Interviewer: The target is the UPF0225 protein BN6_31160 from Actinomycetes: MAALLPVGAVGVRGGAAVTCPCGLGEPYETCCGALHSGLKTAPTAEALMRSRYAAFAVADEPYLLSTWHPTTRPGELDLDPDQKWLRLEVLARTGGGLLHTTGTVEFRAIYRWQGRREELHENSRFVRDDGRWLYLEPVRD

The starting design is a 66-residue minibinder: QELDEEDLNLLRRLRFYQPMYFQAARRMRRRGGGSSRGARRAYFRIKEIYMYLLNRYRRRRRRKAQ

The predicted pose of the binder on its target:
């Protein structure tokens, strides 16, 4: 009798019980994990932004690079393993919907770094290119 | 002068983008000016973003030091 092997969790933690870092309250595997694995693509700019936050949280560099617009994409990322992402709050959106090709998503990301809790607040621009939402750059005022 | 919340956010954003900027600059130097068109474009875009944030921070500091 062959032993049953569990279906493995995606790479950061085990099991379907892991809550997605993006903050929607869904299991990672069926939330941003489905986007990270390539099973789905993000249908809106907000969905892309949440999936990229989750990718920072789980250190998924290939996903981050592949969802970065080619004109602004860095050659490599040097993700800090000691920066712990704690929470994401989406504050506002413009455009970015199912029928749009551009949009912005304003957010606060809370993290711990060198023992301190810090916040990053930014409004980010997104564009849809060949049916895929991509991160472009921060909104500049 | 004392840093307010907006100053701190600018510093945190600068820290986030700084490795991207330094890596892009290093990549340009390694290639000796023979960098791909995409690598060159990315370098100037990240430089633009970094300099925007830095200049915004510096402007706020000057106003407070008046």

Where do they meet?

Designer: The binder's first helix runs past an acidic target strand carrying Glu118 and Glu122 and reaches a hydrophobic patch around Trp68 and Pro74. Its second helix meets the target's Thr71 loop and the stretch from Glu137 to Asp141. All structures and binding effects here are computed, and would need confirming by experiment.

Interviewer: The first candidate changes the binder's Arg12 to Trp, Arg13 to Gln and Arg27 to Gly. What do those arginines touch?

Designer: Arg12 and Arg13 form salt bridges with target Glu118 and Glu122, and Arg27 rests against Gly75. The mutations are predicted to be strongly deleterious, leaving no reliable binding pose. Removing positive charge beside an acidic strand is a likely cause. The starting design remains the template, the best so far.

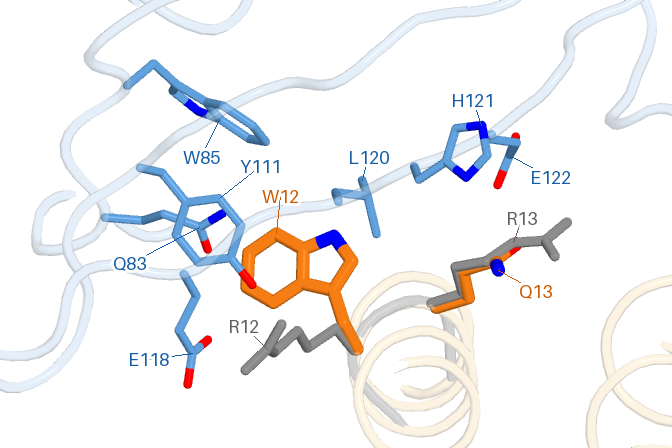
Binder Arg12 to Trp and Arg13 to Gln near target Glu118 and Glu122, with old side chains gray, new ones orange and target residues blue. In every panel, a dashed line is a polar contact in that particular model; the description keeps to bonds found in a majority of the models.

Interviewer: What about Arg12 to Lys, Arg13 to His and Arg45 to Lys?

Designer: This alters the same two bridges, plus Arg45's bridge to target Glu137. The prediction is strongly deleterious, with no dependable placement. Lysine keeps the charge, so arginine's reach and hydrogen bonding may matter, though the mostly uncharged histidine could be responsible alone.

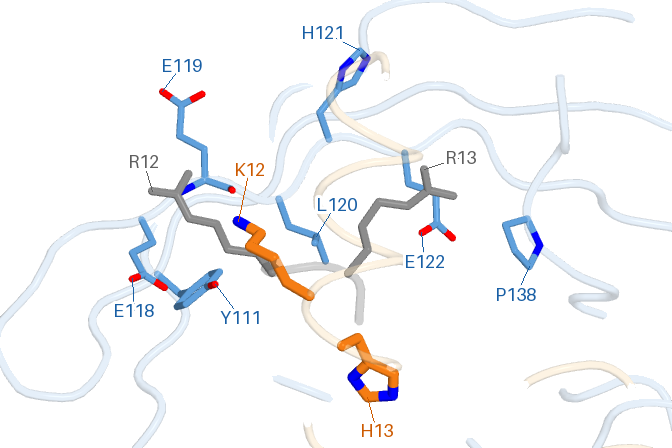
Binder Arg12 to Lys and Arg13 to His near target Glu118 and Glu122.

Interviewer: And Asn9 to His, Arg41 to Asn and Tyr52 to Lys?

Designer: Asn9 and Tyr52 hydrogen-bond to the target backbone at His121 and Asp141, while Arg41 touches Thr71. These mutations are predicted to be highly deleterious, and the pose becomes uncertain. Backbone hydrogen bonds need precise geometry, which the replacements may not supply.

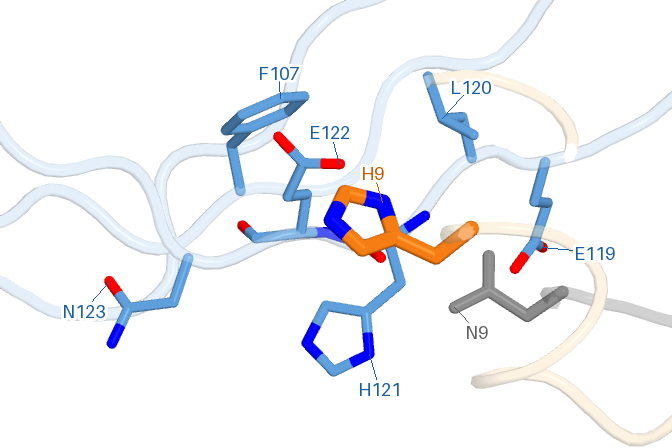
Binder Asn9 to His beside target His121.

Interviewer: How does Arg41 to Lys with Arg45 to Trp fare?

Designer: The arginines lie against target Thr71 and Thr72, and Arg45 pairs with Glu137. A strongly deleterious effect is predicted, without a settled pose. Tryptophan cannot form the salt bridge and may crowd the loop.

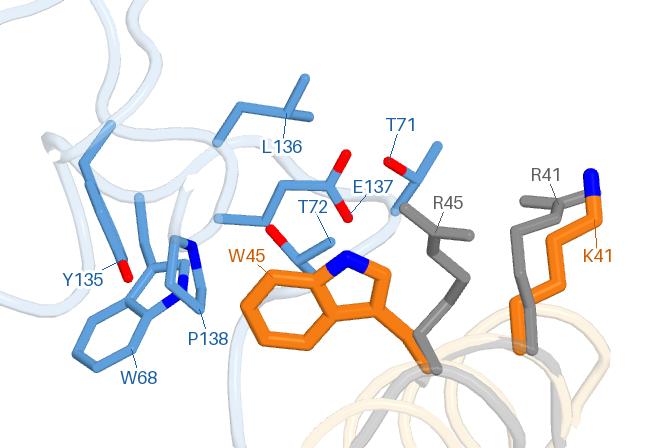
Binder Arg45 to Trp and Arg41 to Lys near target Thr71, Thr72 and Glu137.

Interviewer: What happens with Pro19 to Asn, Ala25 to Leu and Gly38 to Leu?

Designer: None of the old residues contacts the target steadily. The combination is predicted to be beneficial and becomes the template. Asn19 hydrogen-bonds to target Asp80 and touches Trp113, Leu38 meets target Gly75 and Glu76, and Leu25 has no steady partner. The pose shifts, bringing binder Phe16 against target Trp85, Tyr111 and Leu120, while binder Arg12 loses its contacts. Replacing proline and glycine may also steady both helices, but no single mutation can take the credit.

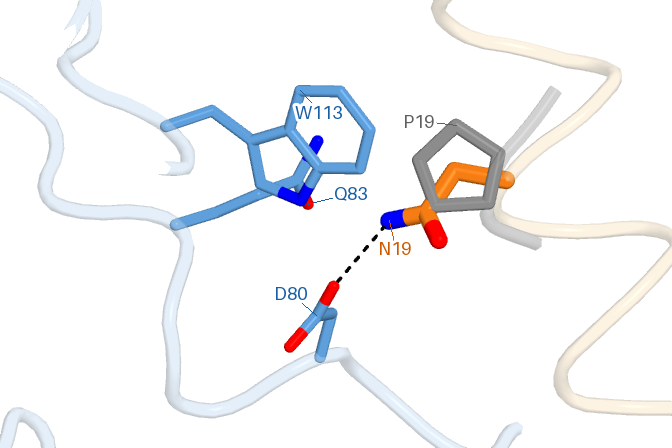
Binder Pro19 to Asn near target Asp80, Gln83 and Trp113.

Interviewer: And Tyr17 to Pro with Arg41 to Glu?

Designer: In this template, Tyr17 hydrogen-bonds to target Glu122 and Arg41 touches target Gly75. The pair is predicted to be severely deleterious, with no trustworthy pose. Proline probably distorts the helix, and glutamate may be repelled by this largely acidic site.

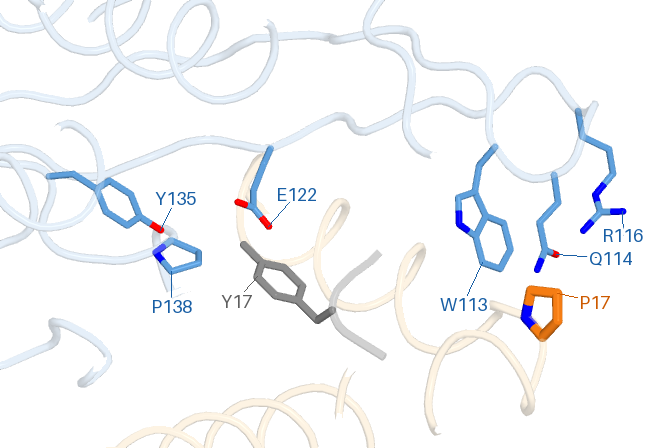
Binder Tyr17 to Pro near target Glu122, Tyr135 and Pro138.

Interviewer: What about Asn19 to Gln and Leu38 to Ala?

Designer: Asn19 contacts target Asp80 and Trp113, and Leu38 contacts target Gly75 and Glu76. The predicted effect is strongly deleterious. Gln19 only grazes target Asp78, and Ala38 has no steady contact. In the shifted pose, binder Arg12 recovers its partners, but Arg27 loses a bridge to target Asp78. Side-chain length may matter at either mutated position.

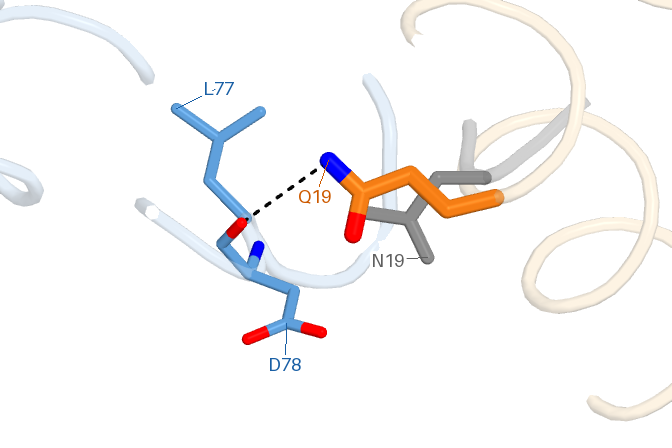
Binder Asn19 to Gln near target Leu77 and Asp78.

Interviewer: Suppose we take Arg13 to Lys, Phe16 to Leu and Tyr52 to Lys?

Designer: Arg13 bridges to target Glu122, Phe16 sits among target Trp85, Tyr111 and Leu120, and Tyr52 lies along target Arg140. This is predicted to be highly deleterious, and the binder cannot be placed reliably. Losing both aromatic rings probably costs packing, and Lys52 would bring a like charge toward Arg140.

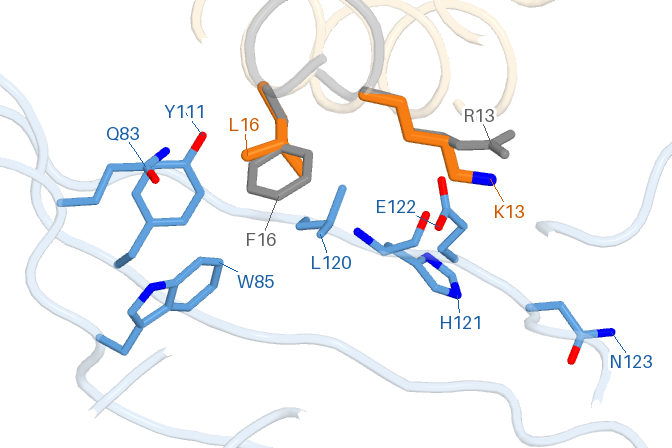
Binder Arg13 to Lys and Phe16 to Leu near target Trp85, Tyr111, Leu120 and Glu122.

Interviewer: And Asn9 to Glu, Asn19 to Pro and Leu38 to Gly?

Designer: Their target partners include the His121 backbone, Asp80 and Gly75, respectively. The prediction is strongly deleterious, with no clear pose. Restoring proline and glycine plausibly undoes the earlier gain, while Glu9 adds negative charge beside the acidic strand.

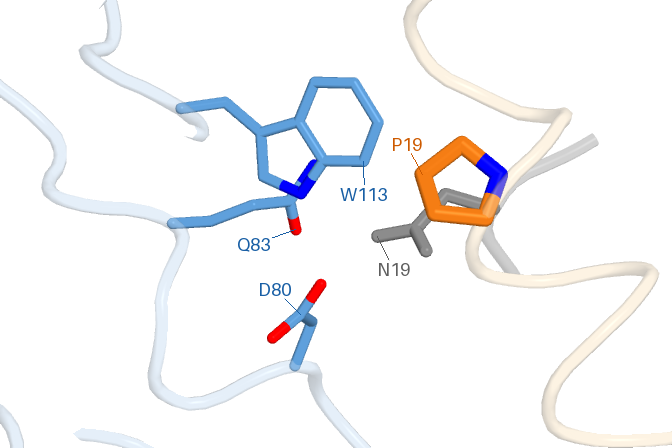
Binder Asn19 to Pro near target Asp80 and Trp113.

Interviewer: How about Asn9 to Asp, Gln23 to Lys and Ala42 to Arg?

Designer: Asn9 bonds to the target's His121 backbone, while Gln23 and Ala42 touch target Asp80 and Glu76. Together they are predicted to be severely deleterious, leaving the pose unresolved. Aspartate lacks asparagine's hydrogen-bond donor, and arginine may be too large for position 42, even beside a glutamate.

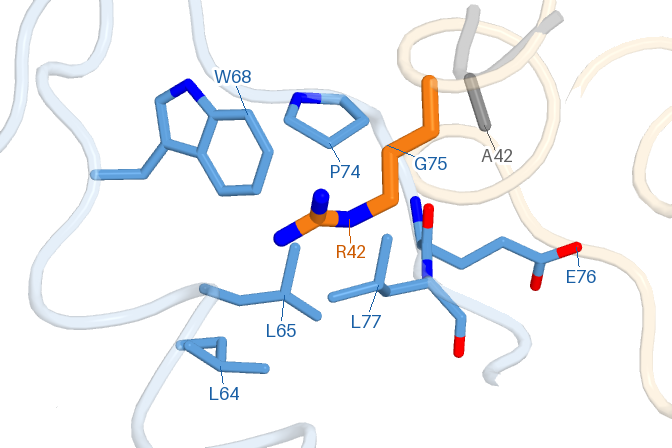
Binder Ala42 to Arg near target Trp68, Pro74 and Glu76.

Interviewer: What do Met20 to Ile and Ala39 to Lys do?

Designer: Met20 only brushes target Leu77, as Ala39 does target Glu76. This pair is predicted to be beneficial, and both mutations join the template. Ile20 nestles against target Trp68 and Pro74, while Lys39 makes no steady contact. The pose moves, so binder Arg12 regains target Glu118 and Glu119, and binder Phe16 leaves Trp85, Tyr111 and Leu120. Branched isoleucine may fit the hydrophobic patch better, though lysine's charge could also help from a distance.

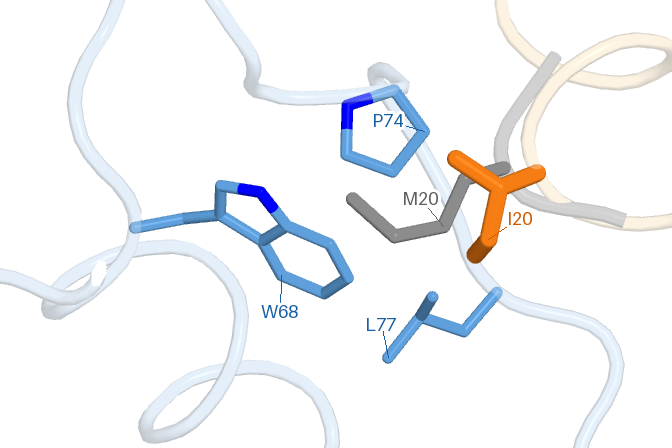
Binder Met20 to Ile near target Trp68, Pro74 and Leu77.

Interviewer: And Ile20 to Ser, Tyr52 to Phe and Arg56 to Pro?

Designer: Ile20 covers that patch, while Tyr52 and Arg56 hold target Asp141 by a backbone hydrogen bond and a salt bridge. A strongly deleterious effect is predicted, and no credible pose emerges. Serine probably leaves the patch exposed, and neither phenylalanine nor proline can keep those polar links.

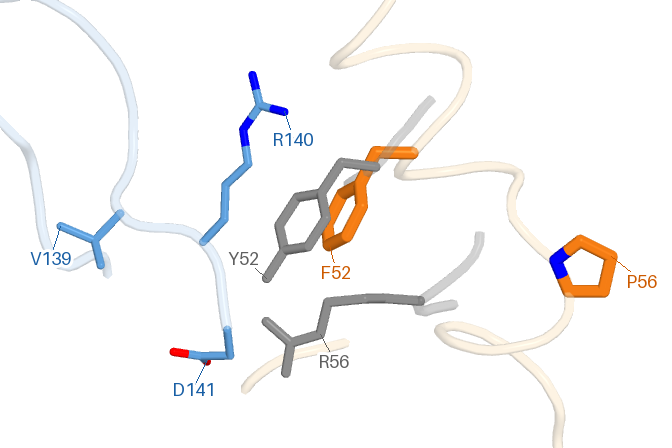
Binder Tyr52 to Phe and Arg56 to Pro near target Arg140 and Asp141.

Interviewer: What about Arg15 to Gly, Arg26 to Leu and Arg56 to Tyr?

Designer: These arginines pair with target Glu118, Glu76 and Asp141, and Arg15 also contacts Tyr111 and Trp113. Replacing them is predicted to be highly deleterious, with placement uncertain. Lost charge pairing is the likely reason, and glycine may also loosen the helix.

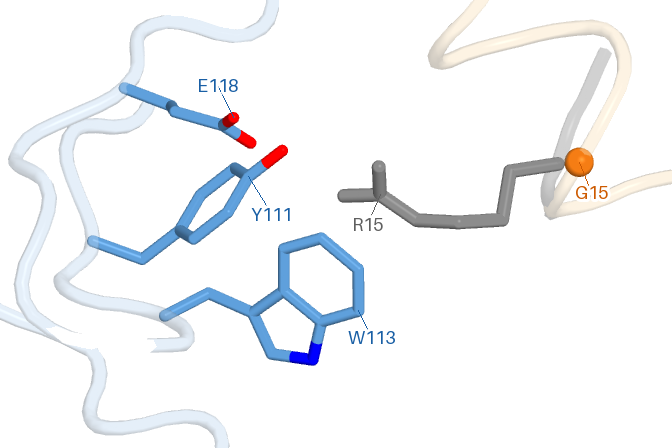
Binder Arg15 to Gly near target Tyr111, Trp113 and Glu118.

Interviewer: How do Leu38 to Phe, Arg45 to Tyr and Glu48 to Phe fare?

Designer: Leu38 now rests on target Pro70 and Thr71, while Arg45 and Glu48 bridge to target Glu137 and Arg140. The prediction is severely deleterious, without a dependable pose. These rings cannot replace the salt bridges and may be too bulky here.

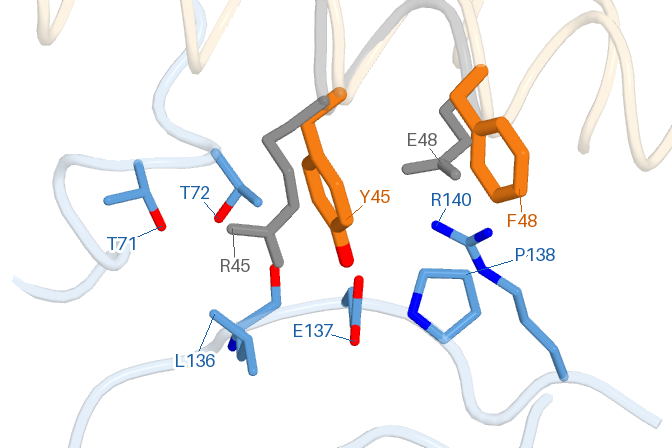
Binder Arg45 to Tyr and Glu48 to Phe near target Glu137 and Arg140.

Interviewer: And Arg27 to Pro, Glu48 to Gln and Ile49 to Met?

Designer: Arg27 hydrogen-bonds to the target's Arg73 backbone, Glu48 pairs with its Arg140, and Ile49 touches its Pro138. The set is predicted to be strongly deleterious, and the binding geometry is unclear. Proline may disrupt the first helix and glutamine gives up a charge, so methionine's own effect is unknown.

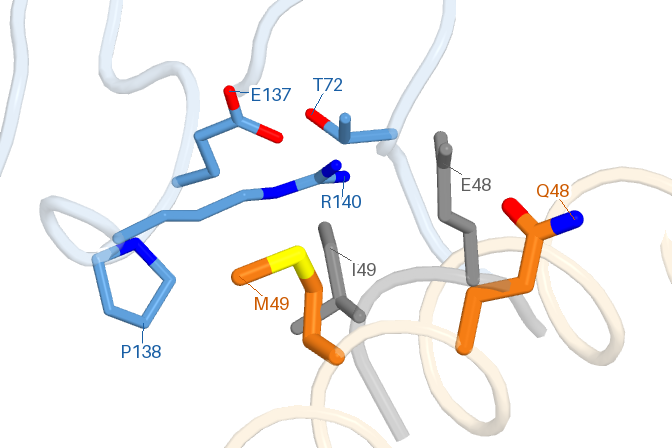
Binder Ile49 to Met and Glu48 to Gln near target Pro138 and Arg140.

Interviewer: What happens with Leu38 to Val, Arg45 to Thr and Glu48 to Asp?

Designer: Leu38 and Arg45 line the target's Thr71 loop, with Arg45 also reaching Glu137, and Glu48 pairs with target Arg140. Shortening them is predicted to be highly deleterious. Yet Val38 still touches target Pro70, Thr45 bonds to the Thr71 backbone, and Asp48 keeps its bridge. Losing the link to Glu137 may matter, but with gains as well as losses elsewhere, the contacts don't fully explain so large a drop.

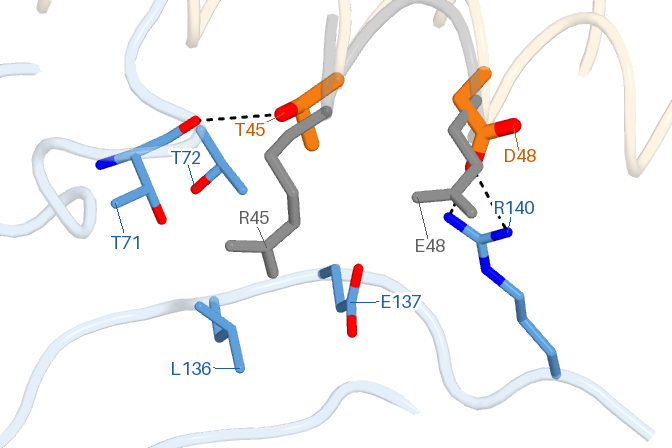
Binder Arg45 to Thr and Glu48 to Asp near target Thr71, Glu137 and Arg140.

Interviewer: And Arg26 to Ile, Ala42 to Glu and Ile46 to Ser?

Designer: Arg26 bridges to target Glu76, Ala42 touches target Thr71, and Ile46 lies against target Thr72 and Pro74. The predicted effect is strongly deleterious. In a shifted pose, Glu42 reaches target Pro74 and the Gly75 backbone, but Ile26 and Ser46 have no steady partners. The new contacts probably cannot repay the lost bridge and hydrophobic packing.

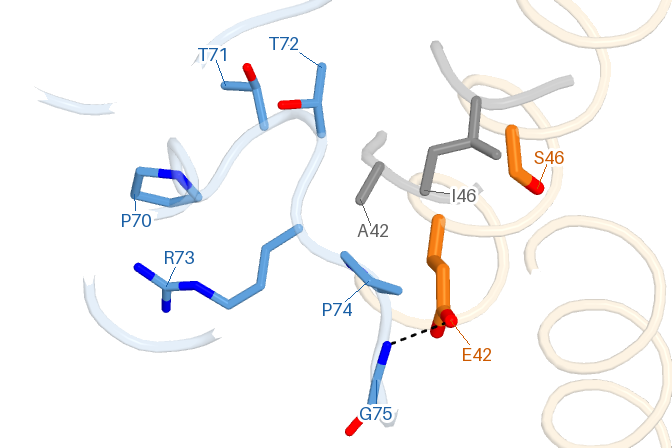
Binder Ala42 to Glu and Ile46 to Ser near target Thr71, Pro74 and Gly75.

Interviewer: Which design is best overall?

Designer: The template carrying Pro19 to Asn, Met20 to Ile, Ala25 to Leu, Gly38 to Leu and Ala39 to Lys. Together these are predicted to be strongly beneficial relative to the start, with a confidently modelled interface. Its sequence is: QELDEEDLNLLRRLRFYQNIYFQALRRMRRRGGGSSRLKRRAYFRIKEIYMYLLNRYRRRRRRKAQ

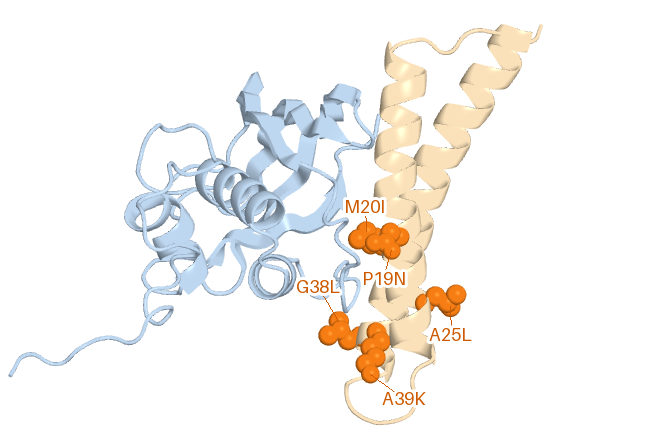
The whole final complex, with the target pale blue, the binder pale orange and side chains that differ from the start as orange spheres.

Interviewer: So what does this target want from a binder?

Designer: The predictions favor long, charged side chains facing opposite charges. Binder arginines 12 and 15 meet target Glu118, while those at 13, 26, 45 and 56 meet Glu122, Glu76, Glu137 and Asp141. Binder Glu48 answers target Arg140.

They also favor aliphatic packing, with binder Ile20, Leu38, Ile46 and a small Ala42 along the target stretch from Trp68 to Pro74. Binder Phe16 meets target Phe56, and binder Tyr17 and Ile49 cover Pro138. Hydrogen bonds to the target backbone come from binder Asn9, Arg12, Arg27 and Tyr52. The binder's Asn19, Leu25 and Lys39 have no steady contacts in the final model, so any contribution may be indirect.

Candidates fare poorly in the predictions when they put proline or glycine into the helices, swap bridging residues for aromatics, or shrink the hydrophobic side chains. Because the mutations come in groups, these are patterns across candidates, and each position's share remains an inference.